The target was the bacterial small RNA 2'-O-methyltransferase.

Target sequence: MVSTLHDERLDTVVRELLGSGATSVLDLGCGPGELLLRLRGHAQFARLLGIDIDERALADARFALGLDWLRPDPRLAVRLGSFAQVDRDLTGFDAAVMLETIEHIDPGHLPRVERAVFATMHPGVVLVTTPNQEYNLLHGMAAGRKRHPGHHFEWTRAQFQHWAGGVAQRHSYTVSFTDLGPPDSARGSSSQMARFVVKDAP

Starting antibody Fv, numbered sequentially along each chain: VH: QVQLVQSGAEVKKPGSSVKVSCKASGYTFLDGFINWVRQAPGQGLEWMGRVIPFFDWTDYAEKFKKRVTITADKSTSTAYMELSSLRSEDTAVYYCARIPYSYDALDYWGQGTLVTVSS VL: EIVLTQSPDFQSVTPKEKVTITCSANSAVEAIYWYQQKPDQSPKLWVHGTSKLASGVPSRFSGSGSGTDFTLTINSLEAEDAATYYCHHDEDYTQTFGGGTKVEIK

This is the structural model for those sequences.
């Protein structure tokens, strides 16, 4: 079976979450619930919560996940909201994921999102994926064009790693990077992932 | 040792433009937001807008959106604010101030630039 | 747009007395920042994150509050505390200041 880039991203995130030993996961910007649908198939996860600002996407997620049925999965929920606000209800999760989410955030709000996720929620593992701007030419795009009209920015690998390194230093995480999708020797892959792991807790 | 040093006072005629500079030093310019705040004589503080140099991104207060242009030159670590179509009520001290990436506070302020608009 | 309303506009206070300045928002904010400004000077950051004193700020100052209602307190007014105090927020791409509270020694 031929896997799409999207399927490859989801599979990689699932493998990382399973390998981390996380039992509770926040899906920040969960959209129609595709990651949550895959995660609920694994007994390791005791609590799965998706958050998105898009009511239509959440309606699709509730349908796909069966959340409005008489006997919904008790581990699983989705919530309308913005994770740019500090929300103490979201503390205590083992892991959080921002899958292709960050590029839709206005740059002026990015520091608040960072504080909400890394300081307030403060999960043991955070996974962030975003497009690699360097790869856009290999998709046949004109220089300077973005892949999606809803993107406020798209980062080169150097830009993403600079941002992620700063986040890790400010909040006491280590960070590592993985290219997602078919590689190009000069430009990397179409997507990129940062994996943040909290430094030793007492 | 963060410093924000602004250009000197200016006297302008109604209908003209003014461009105020704000040179930053003592920190990594890309890791801060430069904000512009004005204060008319005897009045309070009024936020005009900001530039986020890392993203080449600007935000403007609605009141000033059509008349203000805020820019940054990363090579000189300098932000600029240009206000056009000047009126006498634009007479004020104009400040630049930094919000560091990790806080939401204007932790360092420039010395201010007096702009006087008179005929 | 979030509007900050400071009260009072002006206080004349006997030395060593307590000063209380309020800042009310028309909708909830995560935190309020306070600035001190003396005549012919730039504002100085005084309190950040609602309650955290900036470097060099005397312990007689305190900030508190949450949601829509915030307070700056000077427990025992000193002569050097005579200034104008502004509250401030940085939410929703915009920033606004309160109208200011001028504190003078009686």
């Amino acid at each position: 079976m031929v896997s799409t880039l999207h399927d490859e991203r989801l599979d990689t995130v699932v493998r990382e979450l399973l390998g981390s030993g996380a039992t509770s996961v926040l899906d920040l910007g969960c959209g129609p619930g595709e990651l949550l649908l895959r995660l609920r198939g694994h007994a390791q996860f005791a609590r799965l919560l998706g958050i998105d600002i898009d009511e239509r996407a959440l309606a699709d997620a509730r349908f796909a996940l069966g959340l409005d049925w008489l006997r919904p999965d008790p581990r699983l929920a989705v919530r309308l909201g913005s994770f740019a606000q500090v929300d103490r209800d979201l503390t205590g999760f083992d892991a959080a994921v921002m899958l292709e989410t960050i590029e839709h955030i206005d740059p002026g709000h990015l520091p608040r999102v960072e504080r909400a996720v890394f300081a307030t929620m403060h999960p043991g593992v955070v996974l962030v994926t975003t497009p690699n701007q360097e790869y856009n030419l290999l998709h046949g795009m004109a220089a300077g064009r973005k892949r999606h009209p809803g993107h406020h920015f798209e980062w080169t690998r150097a830009q993403f790693q600079h941002w992620a390194g700063g986040v890790a230093q400010r909040h006491s995480y280590t960070v590592s990077f993985t290219d997602l999708g078919p590689p190009d020797s000069a430009r990397g892959s179409s997507s990129q992932m940062a994996r943040f792991v909290v430094k030793d807790a007492p | 040792q963060v410093q924000l040093v602004q250009s000197g006072a200016e006297v302008k005629k109604p209908g003209s433009s003014v461009k105020v500079s704000c040179k930053a030093s003592g920190y990594t310019f890309l890791d801060g937001f430069i904000n512009w705040v004005r204060q008319a004589p005897g009045q309070g503080l009024e936020w005009m807008g900001r530039v986020i140099p890392f993203f080449d991104w600007t935000d403007y207060a609605e009141k000033f959106k059509k008349r203000v242009t805020i820019t940054a030159d990363k090579s000189t670590s300098t932000a600029y604010m240009e206000l056009s179509s000047l009126r006498s009520e634009d007479t004020a001290v104009y400040y630049c101030a930094r919000i560091p990436y990790s806080y939401d506070a204007l932790d360092y302020w420039g010395q201010g630039t007096l702009v006087t608009v008179s005929s | 747009e979030i509007v900050l309303t400071q009260s009072p506009d002006f206080q004349s206070v006997t030395p060593k007395e307590k000063v209380t300045i309020t800042c009310s928002a028309n909708s909830a904010v995560e935190a309020i920042y306070w600035y001190q400004q003396k005549p012919d000077q730039s504002p100085k950051l005084w309190v950040h994150g609602t309650s955290k004193l900036a470097s060099g700020v005397p312990s007689r100052f305190s900030g508190s509050g949450s949601g829509t209602d915030f307070t700056l307190t000077i427990n025992s007014l000193e002569a050097e505390d005579a200034a104008t105090y502004y509250c401030h927020h940085d939410e929703d791409y915009t920033q606004t200041f309160g109208g200011g509270t001028k504190v003078e020694i009686k």

Nothing here was measured in an experiment: the structures and the effects on binding are all computational predictions.

The first mutant had arginine in place of VH Tyr101, in CDR-H3. The tyrosine lay against the target's Pro111 and Arg170 and hydrogen-bonded to Trp163. The change was predicted to diminish binding sharply, so the starting antibody remained the best design so far. No reliable model of the complex emerged, but a positive charge may have been unwelcome so near the target's Arg170.

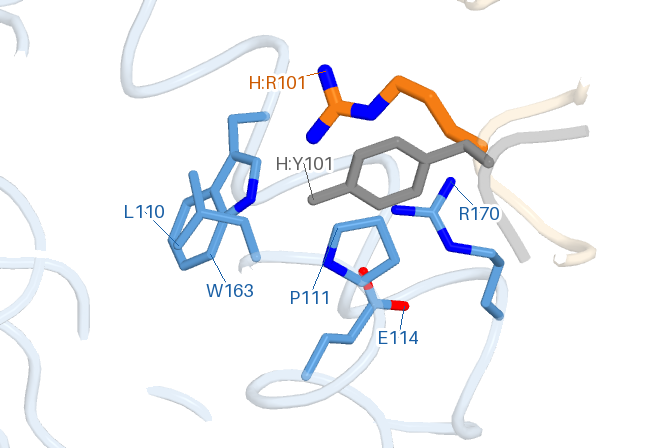
Arginine in place of VH Tyr101, with the old side chain gray, the new one orange, and target residues including Pro111, Trp163 and Arg170 blue. Only one of the repeated predictions is pictured each time, with dashes for its possible hydrogen bonds; the description keeps to bonds found in a majority of the models.

Next came tryptophan in place of VH Phe54, a CDR-H2 residue that rested on the target's Trp155, Gln159 and His162. This mutant was predicted to bind far worse and was dropped. Its position on the target was uncertain; perhaps the double ring was too bulky for the site.

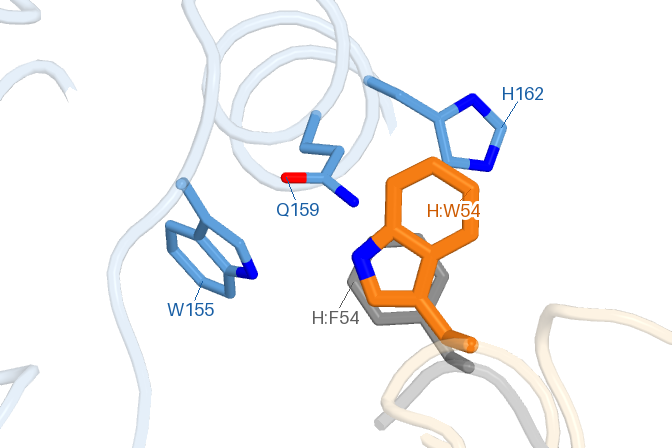
Tryptophan in place of VH Phe54, beside target Trp155, Gln159 and His162.

Another mutant put isoleucine in place of VH Tyr101, removing the ring that met the target's Pro111 and Arg170 and the hydrogen bond to Trp163. Predicted binding hardly moved, and tyrosine stayed. Isoleucine only grazed Pro111, Glu114 and Arg170, while VL Asp92 gained a backbone hydrogen bond to the target's His109. That bond may have compensated, or the position may have needed little more than an uncharged side chain.

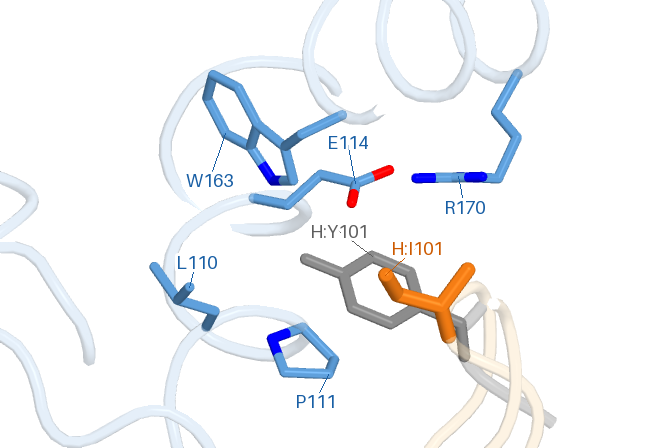
Isoleucine in place of VH Tyr101, near target Pro111, Glu114, Trp163 and Arg170.

VH Arg50, in CDR-H2, only brushed the target's Gly108. With isoleucine in its place, the antibody was predicted to bind worse, and arginine was kept. The complex could not be modelled with confidence, and so faint an original contact did not explain the loss.

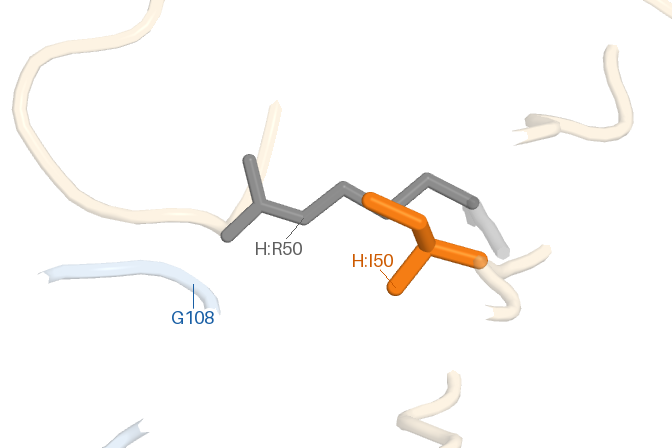
Isoleucine in place of VH Arg50, near target Gly108.

Further along that loop, tyrosine was tried in place of VH Trp57, which leaned on the target's Pro107 and His152. This change was predicted to diminish binding and was set aside. There was no dependable structure to inspect, but proline stacks well on aromatic rings, and the smaller ring may have covered it less fully.

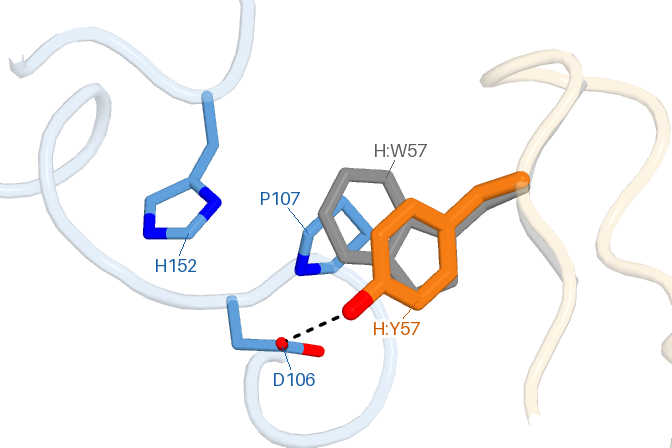
Tyrosine in place of VH Trp57, with target Asp106, Pro107 and His152.

Then came methionine in place of VH Phe55, also in CDR-H2, whose ring sat among the target's Pro107, Leu110, Phe153 and Trp155. The change was predicted to boost binding greatly, and this became the best design so far. Methionine held on to Pro107, Phe153 and Trp155 but not Leu110. Elsewhere, VH Leu30 reached the target's His162, VH Phe33 reached Gly108, and VH Arg50 formed a salt bridge with Asp106, although VL Tyr93 lost His109. A slim, flexible side chain probably suited this hydrophobic patch better than a rigid ring, letting its neighbors settle in.

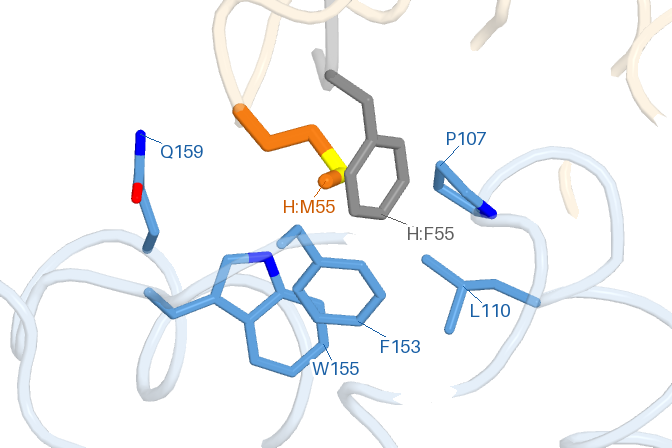
Methionine in place of VH Phe55, among target Pro107, Leu110, Phe153 and Trp155.

On that background, asparagine went in place of VH Met55, the partner of the target's Pro107, Phe153 and Trp155. The mutant was predicted to bind much worse, so methionine stayed. No trustworthy arrangement was found. A short, polar amide would likely have been a poor match for those nonpolar rings.

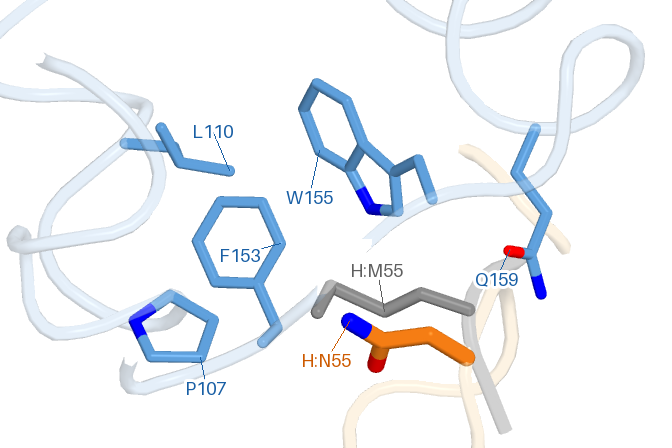
Asparagine in place of VH Met55, with target Pro107, Phe153 and Trp155.

In the best design so far, VH Phe54 now touched the target's Leu110, Trp155, His162 and Trp163. Valine in its place was predicted to diminish binding severely and was discarded. It kept only His162. Though hydrophobic, valine was probably too short to reach the tryptophans.

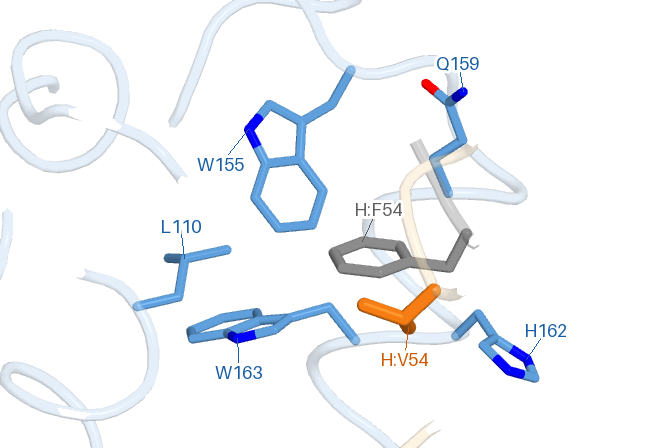
Valine in place of VH Phe54, near target Leu110, Trp155, His162 and Trp163.

Methionine in place of VH Phe54 replaced the same ring, with the same partners. Here binding was predicted to stay about level, and phenylalanine was retained. Methionine lay along the target's Trp155, Gln159 and His162 and made a backbone hydrogen bond to Gln159, while VH Tyr101 shifted from Pro111 and Arg170 to Leu110 and Trp163. Enough nonpolar reach apparently could stand in for the ring.

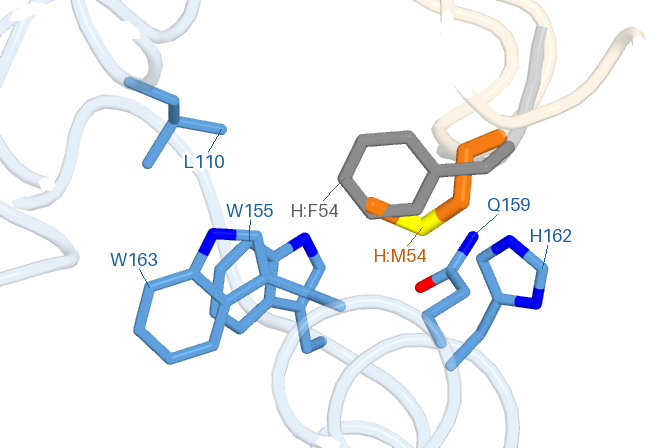
Methionine in place of VH Phe54, near target Trp155, Gln159, His162 and Trp163.

The next change was methionine in place of VH Ile52, a CDR-H2 residue pressed against the target's Pro107. Predicted to bind better, this mutant took over as the best design so far, carrying methionines at both 52 and 55. The new side chain only skimmed Pro107 and Leu110. However, VH Trp57 traded the target's His152 for Gly108, VH Tyr101 gained a backbone hydrogen bond to Arg115, and VL Tyr93 recovered His109. VH Arg50 lost its salt bridge, and VH Phe54 lost Leu110. The benefit therefore seemed indirect, perhaps because an unbranched side chain let the loops reseat.

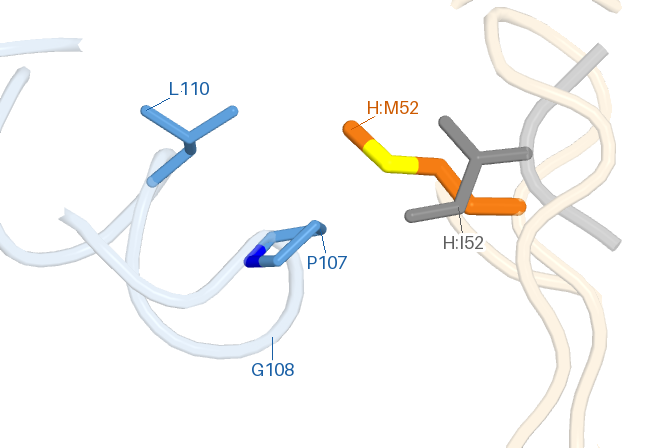
Methionine in place of VH Ile52, beside target Pro107, Gly108 and Leu110.

Leucine was then tried in place of VH Met55, which still nestled against the target's Pro107, Phe153 and Trp155. The change was predicted to diminish binding and was not kept. Leucine touched the very same residues, so the contacts alone did not account for the difference. Its branched shape may have fitted less comfortably, as phenylalanine's ring apparently had.

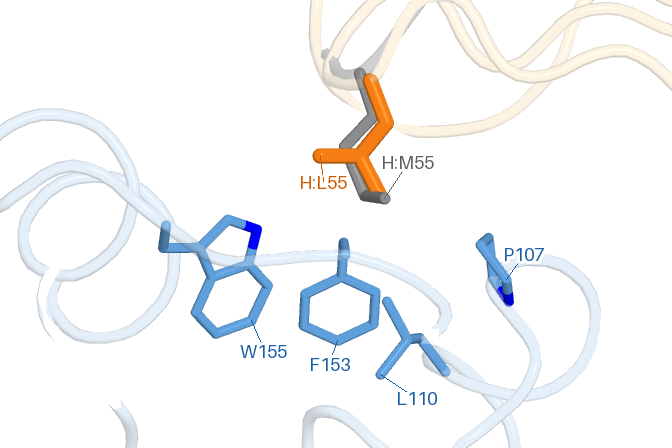
Leucine in place of VH Met55, among target Pro107, Phe153 and Trp155.

One residue earlier, leucine went in place of VH Phe54, by now in contact with the target's Trp155, Gln159, His162 and Trp163. This mutant was predicted to bind about as well, and phenylalanine stayed. Leucine kept Gln159 and His162 and added a backbone hydrogen bond to Gln159, but left both tryptophans. VH Asp31 lost a salt bridge to the target's Arg170, and VH Tyr101 lost Pro111 and its bond to Arg115. The even outcome was hard to explain from these losses, though the new hydrogen bond may have offset some.

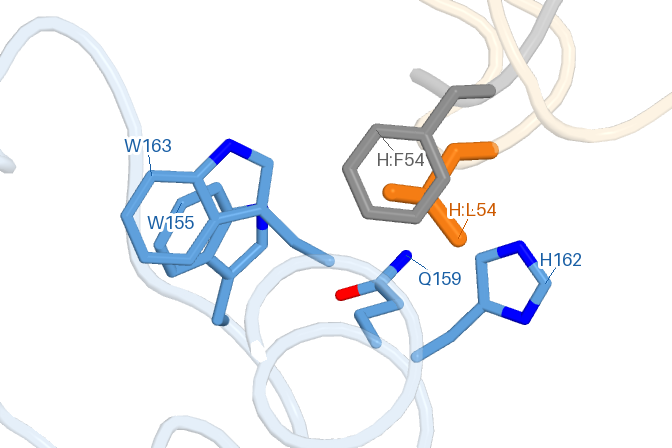
Leucine in place of VH Phe54, with target Trp155, Gln159, His162 and Trp163.

In CDR-H3, threonine was put in place of VH Ser102, which made glancing contact with the target's Arg115. This change was predicted to boost binding and joined the two methionines in the best design so far. Threonine lightly touched both Arg115 and Arg170, too little to explain the gain clearly. Its extra methyl group may have filled a small gap or steadied the loop.

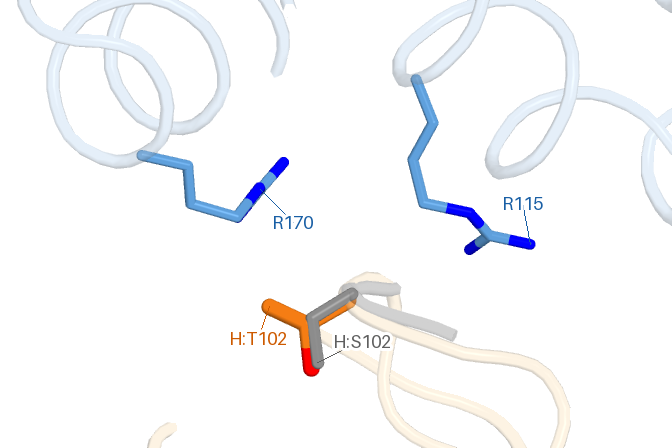
Threonine in place of VH Ser102, near target Arg115 and Arg170.

With VH Thr102 present, leucine was again put in place of VH Phe54, whose ring still met the target's Trp155, Gln159, His162 and Trp163. This time the mutant was predicted to bind worse, and it was dropped. Leucine made its backbone hydrogen bond to Gln159 and touched Gln159, His162 and Trp163, but missed Trp155. Since it had also missed Trp155 before without penalty, the cost seemed to depend on the surrounding design.

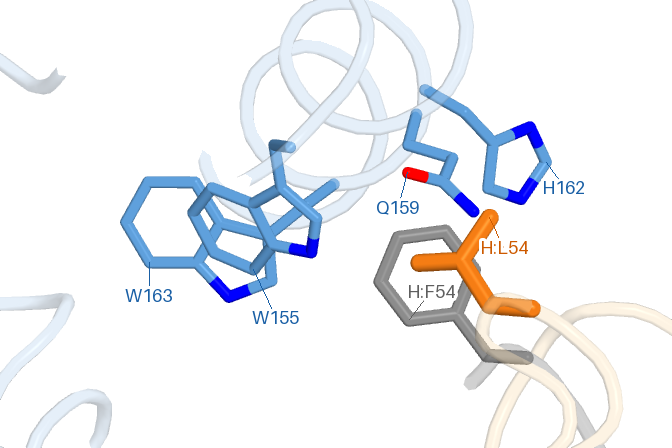
Leucine in place of VH Phe54 on the VH Thr102 background, with target Trp155, Gln159, His162 and Trp163.

In CDR-H1, aspartate was tried in place of VH Thr28, which sat just within reach of the target's His162. The change was predicted to leave binding much as it was, and threonine remained. Aspartate's contact with His162 was equally faint, suggesting that the position was too peripheral for the charge to matter.

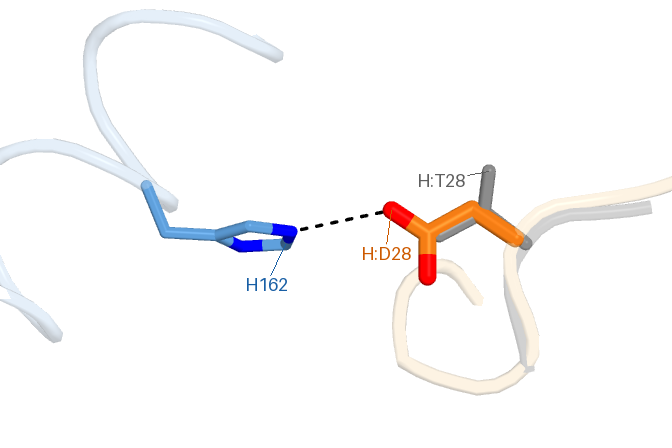
Aspartate in place of VH Thr28, near target His162.

Over in CDR-L3, asparagine went in place of VL Asp90, which made a backbone hydrogen bond with the target's Arg112. No appreciable difference in binding was predicted, and aspartate was kept. Asparagine lost the bond and merely brushed Arg112, so neither that bond nor the negative charge appeared essential.

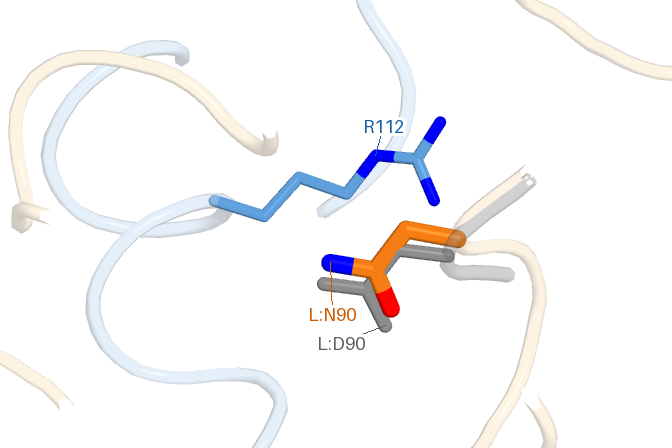
Asparagine in place of VL Asp90, beside target Arg112.

The best design overall carried methionine in place of VH Ile52, methionine in place of VH Phe55, and threonine in place of VH Ser102. It was predicted to bind far better than the starting antibody, and its interface was modelled with confidence.

Final sequences: VH: QVQLVQSGAEVKKPGSSVKVSCKASGYTFLDGFINWVRQAPGQGLEWMGRVMPFMDWTDYAEKFKKRVTITADKSTSTAYMELSSLRSEDTAVYYCARIPYTYDALDYWGQGTLVTVSS VL: EIVLTQSPDFQSVTPKEKVTITCSANSAVEAIYWYQQKPDQSPKLWVHGTSKLASGVPSRFSGSGSGTDFTLTINSLEAEDAATYYCHHDEDYTQTFGGGTKVEIK

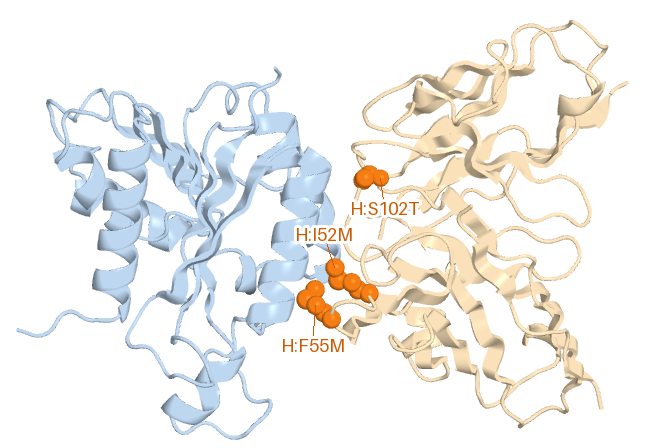
The whole final complex, with the target pale blue, the antibody pale orange, and the side chains that differ from the start as orange spheres.

For this target, the predictions favored a closely fitted, nonpolar CDR-H2. At VH 55, facing the target's Pro107 and the loop residues Phe153 and Trp155, flexible methionine beat both phenylalanine and leucine, and polar asparagine was one to avoid. At VH 54, against the target's Trp155 and the helical residues Gln159, His162 and Trp163, phenylalanine was the dependable choice. Methionine matched it in the design where it was tried, leucine did so only before VH Thr102 arrived, and small valine and bulky tryptophan both fared badly. The predictions also favored tryptophan at VH 57 over the target's Pro107, along with methionine at VH 52, arginine at VH 50 and threonine at VH 102, although those last three made only light contact.

Toward the target's arginines, the predictions favored an uncharged residue at VH 101, tolerating tyrosine or isoleucine but not arginine. VH Asp104 supplied modelled salt bridges to the target's Arg112 and Arg115, while VH Phe33 covered Gly108 and Pro111 and VL Tyr93 covered Asp106 and His109, though none of these antibody residues was varied. Adding a negative charge at VH 28 or removing one at VL 90 made little predicted difference.